# Side-chain replacements in a minibinder against a Streptomyces STAS domain protein

The target was a STAS domain-containing protein from Streptomyces.

Target sequence: MRIPFTVTHTRSDRGRADVLSPAGEIDHEARPALERTLDALSRPVGQVHLDMARVTFMDSAGLHFLARLELLVGLDGGRLRVTGLGAQPSRVVDLARTLPSLPDLLVSADCVR

Starting binder sequence: PSDLEHVIEQLEEAIKELEEGKTTVDDAKQPGQAFGGYEGFKGKTRIASERLARDARKAKTAEELIQTYKDAVEAFKKQL

Here is the predicted structure of the unmutated complex.
Amino acid sequence: MRIPFTVTHTRSDRGRADVLSPAGEIDHEARPALERTLDALSRPVGQVHLDMARVTFMDSAGLHFLARLELLVGLDGGRLRVTGLGAQPSRVVDLARTLPSLPDLLVSADCVR
Amino acid sequence: PSDLEHVIEQLEEAIKELEEGKTTVDDAKQPGQAFGGYEGFKGKTRIASERLARDARKAKTAEELIQTYKDAVEAFKKQL
């Protein structure tokens, strides 16, 4: 049985800092969990750390999530940090940036690979 | 160019590279992973895109991936 996709969401007691740690494969089936995660962010968003170290695969569902997260954080004047973006997810992000609609995906984020 | 036109171009380039033996199956899957199921697409384009995502993920050979990409290009061109 394949391990189900999950998102661990941790909030700092001392401020608006959120750590999001998805694990598994981000595809069509991950969308409900990802949407619940975005809905659960305390607004206005302060600091968000997206830890992608446990994500082994992503497709366009992941791109959509990244774009929405980046937009939401930016609208609130927060800061987005992305770590652990593996080889496959990195290549998918690079291709997404070739789309006329997404050339700036993750450009405003502090991205450590 | 539009997002749809761009995706068609990327898939056609991947087909060409597969046919010429200039890429591996795993590397050639990246366009299907990035663009299959893209939520910026709507209607029939979105449906074709979701099929692209599923079929590209299952493809094990260059021939299978080429056919998947050709089918997607055909469906996408009908939406231009």
């Amino acid at each position: 049985m394949r391990i189900p996709f999950t998102v661990t969401h941790t909030r700092s007691d001392r401020g608006r800092a959120d750590v999001l740690s998805p694990a598994g494969e981000i595809d069509h089936e991950a969308r409900p969990a990802l949407e619940r995660t975005l809905d659960a962010l305390s607004r206005p968003v302060g600091q968000v750390h997206l830890d992608m170290a446990r994500v082994t695969f992503m497709d366009s569902a992941g791109l959509h999530f990244l774009a929405r997260l980046e937009l939401l954080v930016g609208l609130d004047g927060g800061r987005l940090r992305v770590t652990g973006l593996g080889a496959q997810p990195s290549r998918v992000v690079d291709l997404a940036r070739t789309l006329p609609s997404l050339p700036d995906l993750l450009v405003s984020a502090d991205c450590v690979r | 160019p539009s997002d749809l036109e761009h995706v068609i171009e990327q898939l056609e380039e991947a087909i060409k590279e597969l046919e010429e033996g200039k890429t591996t199956v795993d590397d050639a899957k990246q366009p299907g992973q990035a663009f299959g199921g893209y939520e910026g697409f709507k209607g029939k384009t979105r449906i074709a895109s979701e099929r692209l995502a599923r079929d590209a993920r299952k493809a094990k050979t260059a021939e299978e991936l080429i056919q998947t990409y050709k089918d997607a290009v055909e469906a996408f061109k009908k939406q231009l």

All structures and binding effects described here were computed, not measured.

## 1. P1F

Predicted affinity for the P1F mutant stayed about the same, and the starting design remained the baseline. Both proline and phenylalanine only grazed target P100 from the binder's N-terminus, so the aromatic ring apparently had little surface to bury.

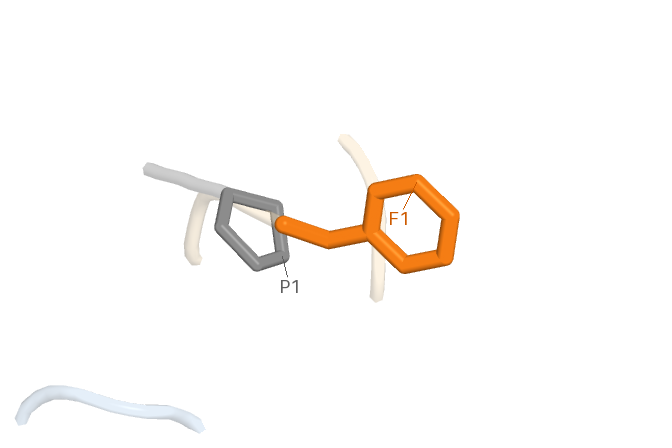
P1F, with the old side chain gray and the new one orange; target residues, blue in the close-ups, are too distant to appear here. The close-ups each come from a single predicted structure, whose polar contacts are dashed; the text counts only contacts that most of the models share.

## 2. R57T

According to the structural model, R57T greatly decreased binding, and it was discarded. In binder helix 3, R57 had formed salt bridges with target E25 and D27 and lain against target F57. The short, neutral threonine made no stable contact, and the binder shifted. Losing these interactions probably outweighed any relief of repulsion from target R2.

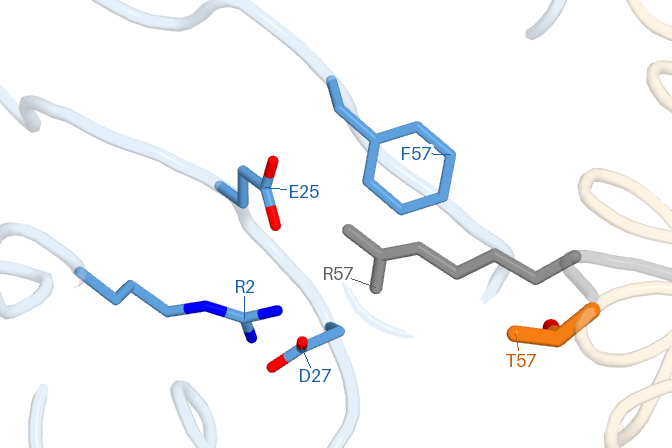
R57T with target R2, E25, D27 and F57.

## 3. D3E

D3E was expected to weaken binding sharply and was not kept. In binder helix 1, glutamate preserved aspartate's contact with target L99 and hydrogen bonds to target S101, and also reached P100. However, binder H6 lost its packing against L99 and P100. The extra methylene may have disturbed the local fit, though the contacts hardly explain so large an effect.

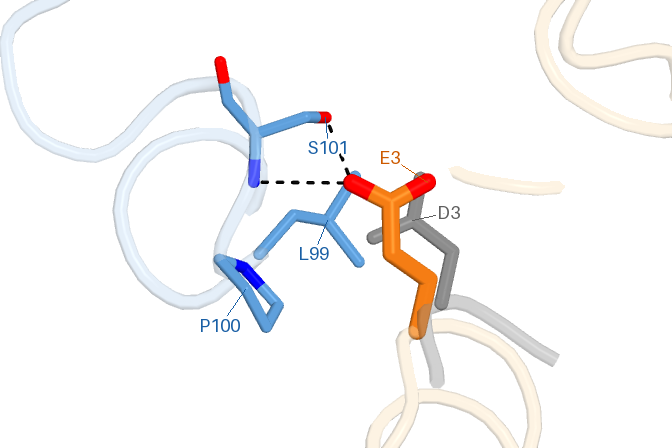
D3E with target L99, P100 and S101.

## 4. Q30N

Predicted affinity rose with Q30N, which became the baseline. Glutamine in binder helix 2 had only rested against target R91, whereas asparagine also hydrogen-bonded to it. The shorter side chain probably placed its amide better for that arginine.

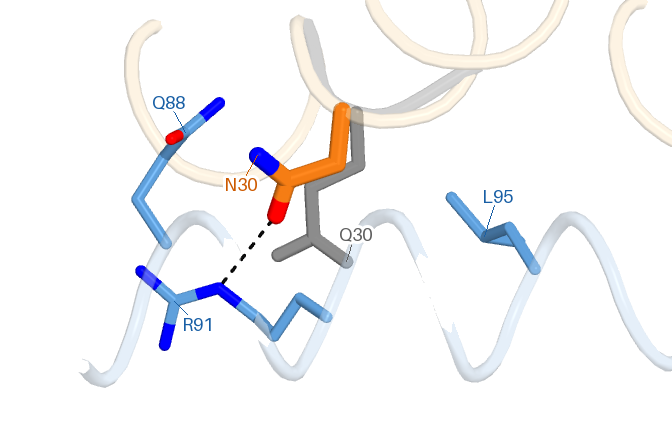
Q30N with target Q88, R91 and L95.

## 5. F35L

In the model, F35L reduced binding substantially, so the baseline stood. Leucine in binder helix 2 touched target L95 and L99, as phenylalanine had, while binder Q33 lost a hydrogen bond to target Q88. The larger ring may have filled this hydrophobic surface more completely, but the contacts alone did not account for the loss.

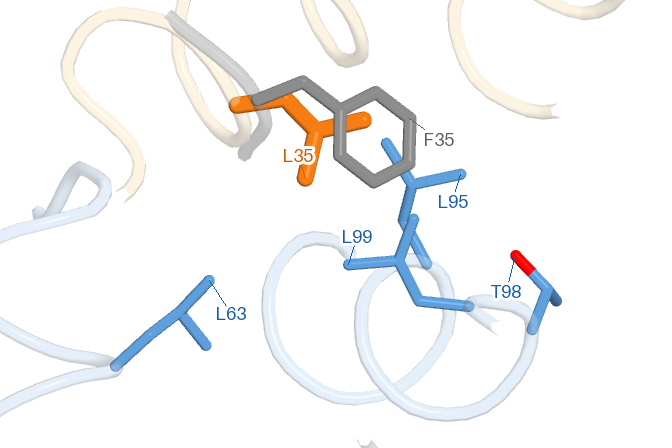
F35L with target L63, L95, T98 and L99.

## 6. Y38S

Y38S was expected to weaken binding severely and was dropped. From the binder loop after helix 2, Y38 had covered target L99 and L102 and hydrogen-bonded to S101. The serine mutant could not be placed reliably on the target, suggesting that a hydroxyl was no substitute without the ring's reach and nonpolar surface.

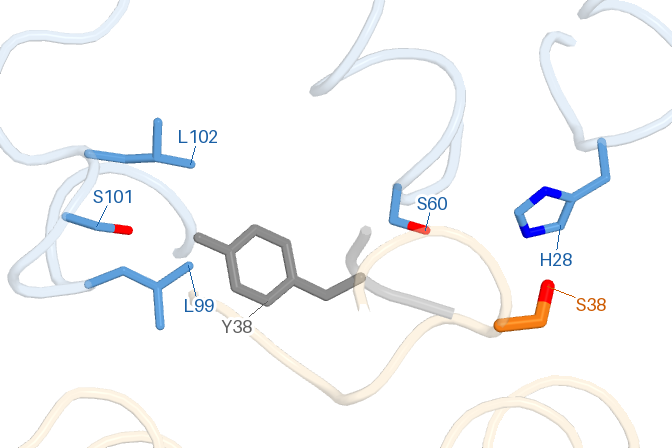
Y38S, laid onto the baseline pose, with target H28, S60, L99, S101 and L102.

## 7. Q10I/N30T/A34E

Predicted affinity fell steeply for Q10I/N30T/A34E, and the baseline was retained. No binding arrangement was modelled with confidence. Binder Q10 had only brushed target L95, N30 had hydrogen-bonded to target R91, and A34 had sat against target V92 and L95. Burying a carboxylate at position 34 was a plausible cause, but the replacements were not tested separately.

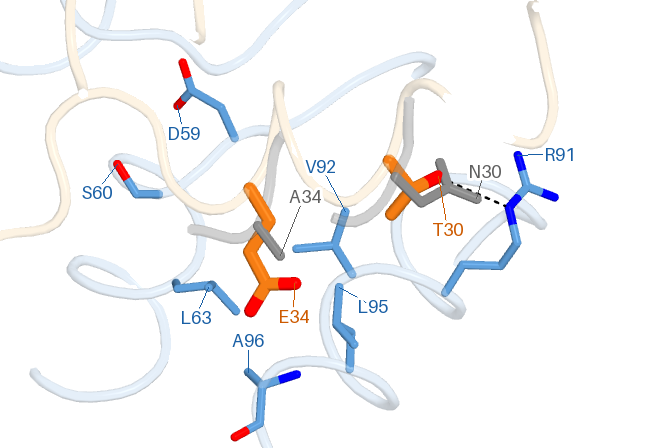
A34E and N30T with target D59, S60, L63, R91, V92, L95 and A96.

## 8. F35Y/Y38D/R46F

The model indicated far weaker binding for F35Y/Y38D/R46F, which was rejected. Its position on the target was uncertain. R46F removed a binder helix 3 charge near the like-charged target R31, while the other replacements made the partners of target L95, L99 and L102 more polar. Losing the ring at position 38 could have sufficed, given Y38S, although individual effects were unresolved.

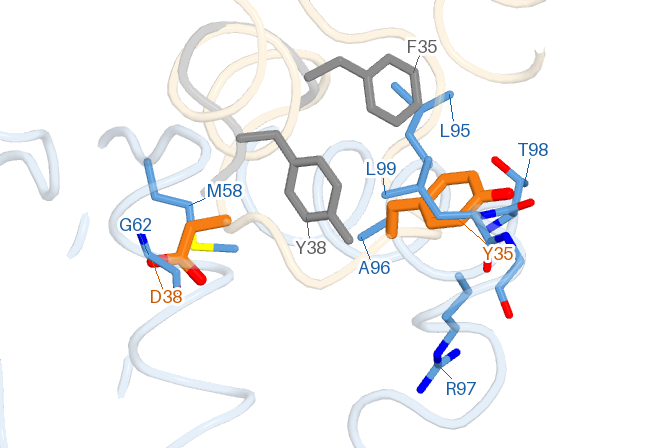
F35Y and Y38D, laid onto the baseline pose, with target M58, G62, L95, A96, R97, T98, L99 and P100.

## 9. D3P

D3P was expected to weaken binding markedly and was set aside. Proline touched target L102 but lacked aspartate's contact with L99 and hydrogen bonds to S101, and binder H6 lost its hold on target T98. New packing elsewhere apparently did not compensate. Together with D3E, this suggested that both polarity and length mattered here.

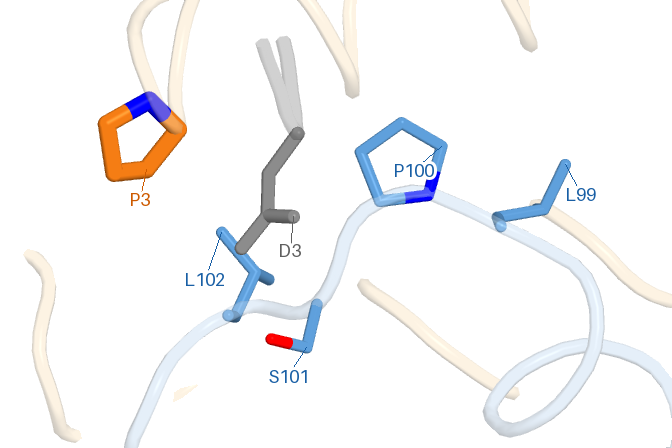
D3P with target L99, P100, S101 and L102.

## 10. A53L

Predicted affinity went up with A53L, and this mutant became the baseline. Alanine in binder helix 3 had made no lasting contact, whereas leucine reached target D59, which binder Q33 now also touched. The larger side chain probably filled unused space at the interface.

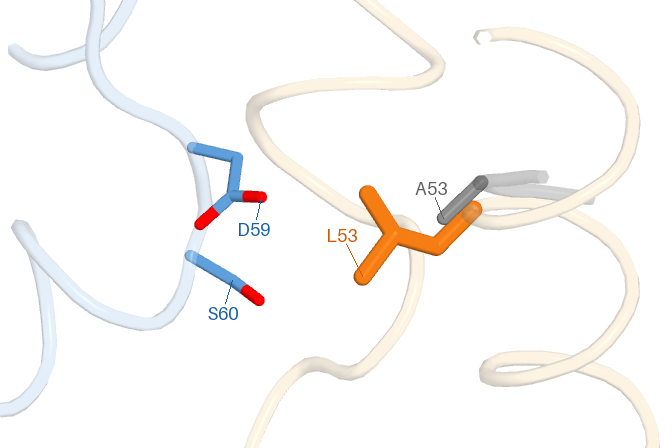
A53L with target D59 and S60.

## 11. R57K

According to the model, R57K strongly decreased binding, and arginine was retained. Lysine kept the positive charge but did not sustain the salt bridges to target E25 and D27. As threonine had also lost them, the site appeared to need arginine's reach and its broad, hydrogen-bonding guanidinium group.

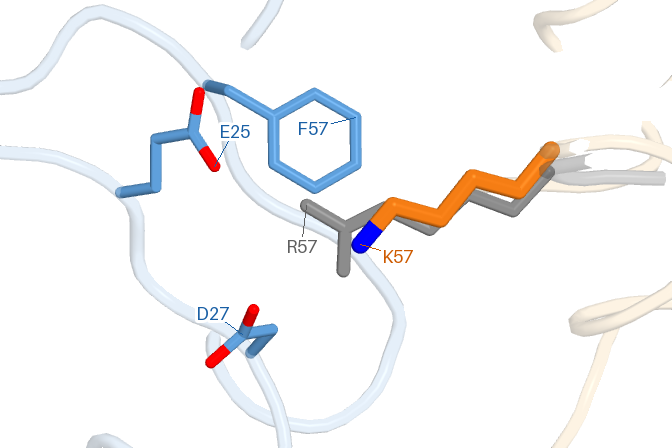
R57K with target E25, D27 and F57.

## 12. P31V

P31V was expected to strengthen binding and was carried forward. Like proline, valine in binder helix 2 lay against target L95. Binder N30 replaced Q33 as the hydrogen-bond partner of target Q88, and binder Y38 lost its bond to target S101. Valine may have fitted L95 better or relaxed the helix, but the contacts gave no clear explanation.

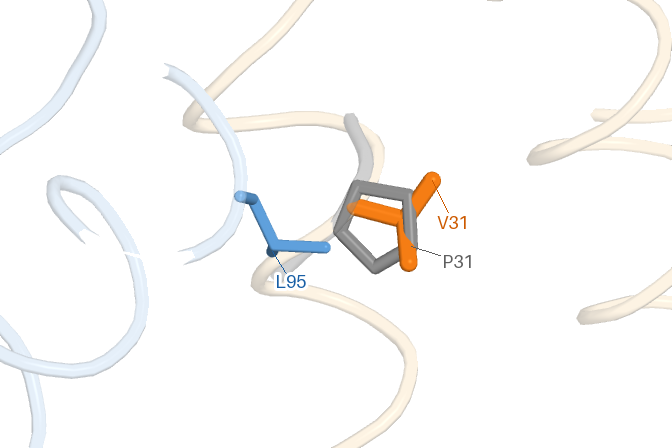
P31V with target L95.

## 13. P1M

Predicted affinity was essentially unchanged by P1M, and the baseline stood. Methionine, like proline and phenylalanine, made only glancing contact with target P100, consistent with a terminus that contributed little.

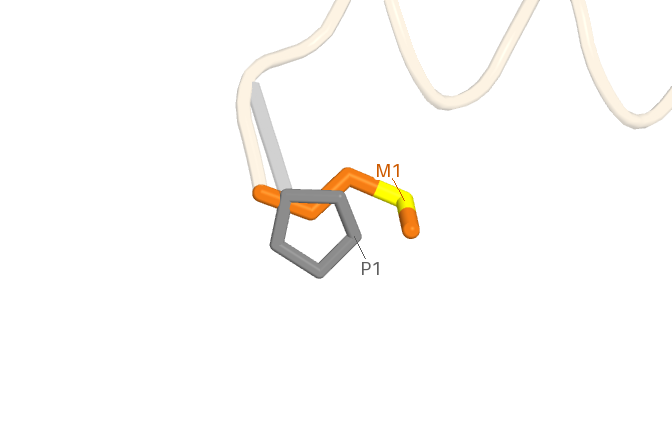
P1M, with no target residue near enough to be drawn.

## 14. A34M

Modelled binding dropped sharply with A34M, which was discarded. Methionine kept alanine's contacts with target V92 and L95 and extended to L63 and A96. Meanwhile, binder D3 lost packing against target S101, and binder Q33 against target D59. Despite its suitable hydrophobicity, the larger side chain probably crowded a place where helix 2 approached the target closely.

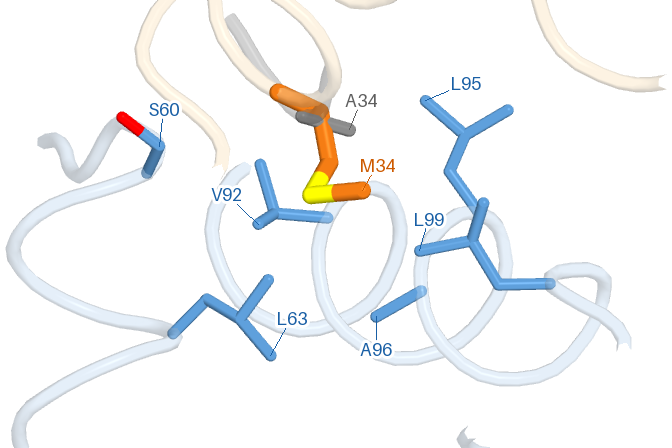
A34M with target S60, L63, V92, L95, A96 and L99.

## 15. E39R

E39R was expected to leave binding about the same and was not adopted. In the binder loop, glutamate had formed a salt bridge with target R31 and touched target H64. Arginine brought a like charge near R31 but kept the H64 contact and added a hydrogen bond to it, so the effects may have cancelled.

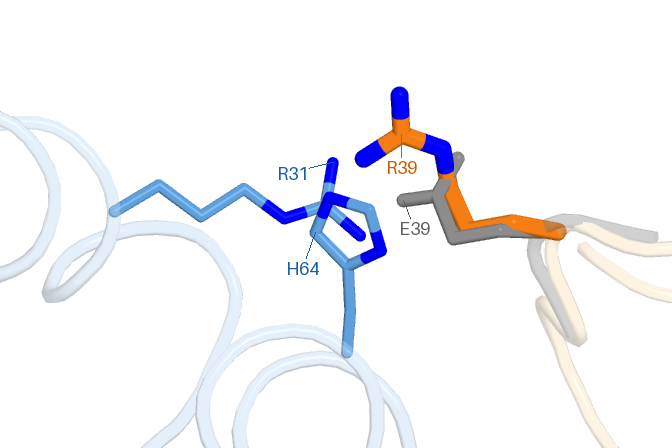
E39R with target R31 and H64.

## 16. D27E/Q33F/E39R

Predicted affinity increased for D27E/Q33F/E39R, which became the baseline. In binder helix 2, D27 had lacked a stable partner, whereas the longer glutamate formed a salt bridge with target R91. Binder F33 presented a ring to target F57 and D59, which glutamine had also touched, and kept the backbone hydrogen bond to S60. Binder R39 again engaged target H64, and Y38 regained its bond to target S101. Since E39R alone had been neutral, the gain probably came from D27E, Q33F or both.

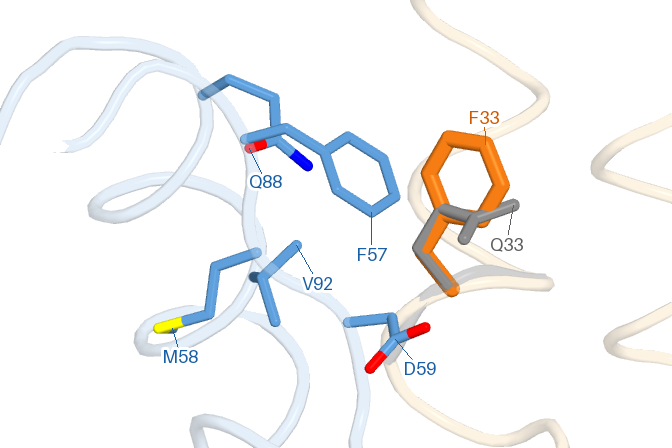
Q33F with target F57, M58, D59, Q88 and V92.

## 17. D3Y/V7L/R39N

According to the model, D3Y/V7L/R39N decreased binding, and the baseline was kept. Binder Y3 touched target L99 without bonding to S101, L7 lost valine's marginal contact with L99, and N39 bonded to target H64 without packing against it. Binder Y38 also lost contact with L99 and S101. A looser hold on this target loop was a plausible cause, but no single replacement could be blamed.

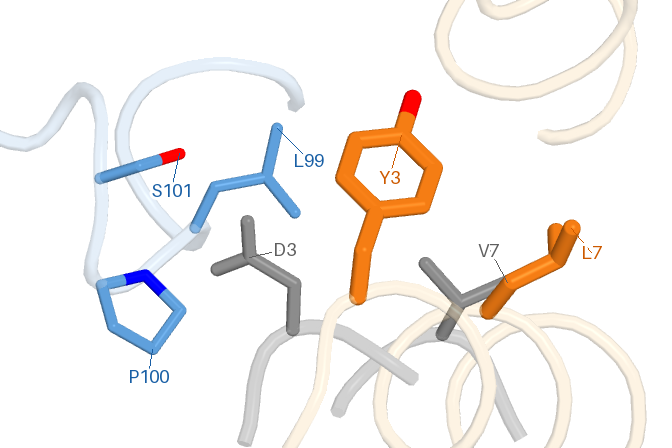
D3Y and V7L with target L99, P100 and S101.

## Final design and target preferences

The best design was mutant 16, which carried D27E/Q30N/P31V/Q33F/E39R/A53L. Its interface was modelled with confidence, and its predicted binding was far better than that of the starting design.

Final binder sequence: PSDLEHVIEQLEEAIKELEEGKTTVDEAKNVGFAFGGYRGFKGKTRIASERLLRDARKAKTAEELIQTYKDAVEAFKKQL

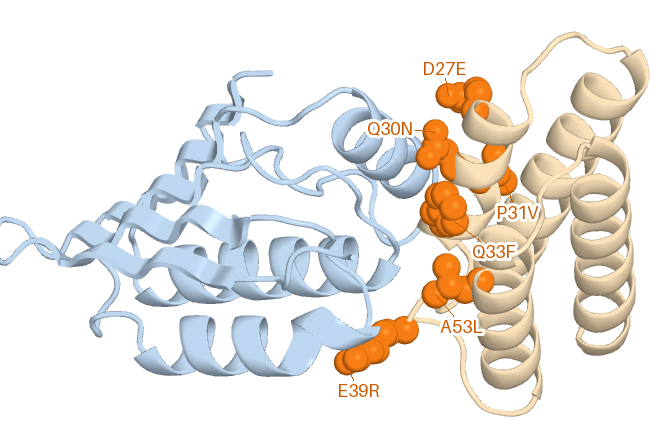
The final complex, with the target pale blue, the binder pale orange and side chains that differ from the start as orange spheres.

The predictions favored covering the hydrophobic surface of target V92, L95, L99 and L102 with closely fitted binder side chains: valine at 31, a small alanine at 34, and aromatic rings at 35 and 38. Leucine at binder position 53 was preferred against target D59, and phenylalanine at 33 suited target F57, although it was tested only in combination.

Around this surface, the predictions favored polar groups of the right length. Binder R57 paired with target E25, D27 and D59, while binder D3 and H6 held target S101 and T98. Binder N30 engaged target Q88 and R91, and binder E27, also tested only in combination, paired with R91. Binder position 1 was indifferent to the replacements tried, and position 39 tolerated either charge.

The changes to avoid, by these predictions, were added bulk at binder position 34, removal of the ring at 35 or 38, and replacement of D3 or R57, even by a residue of the same charge.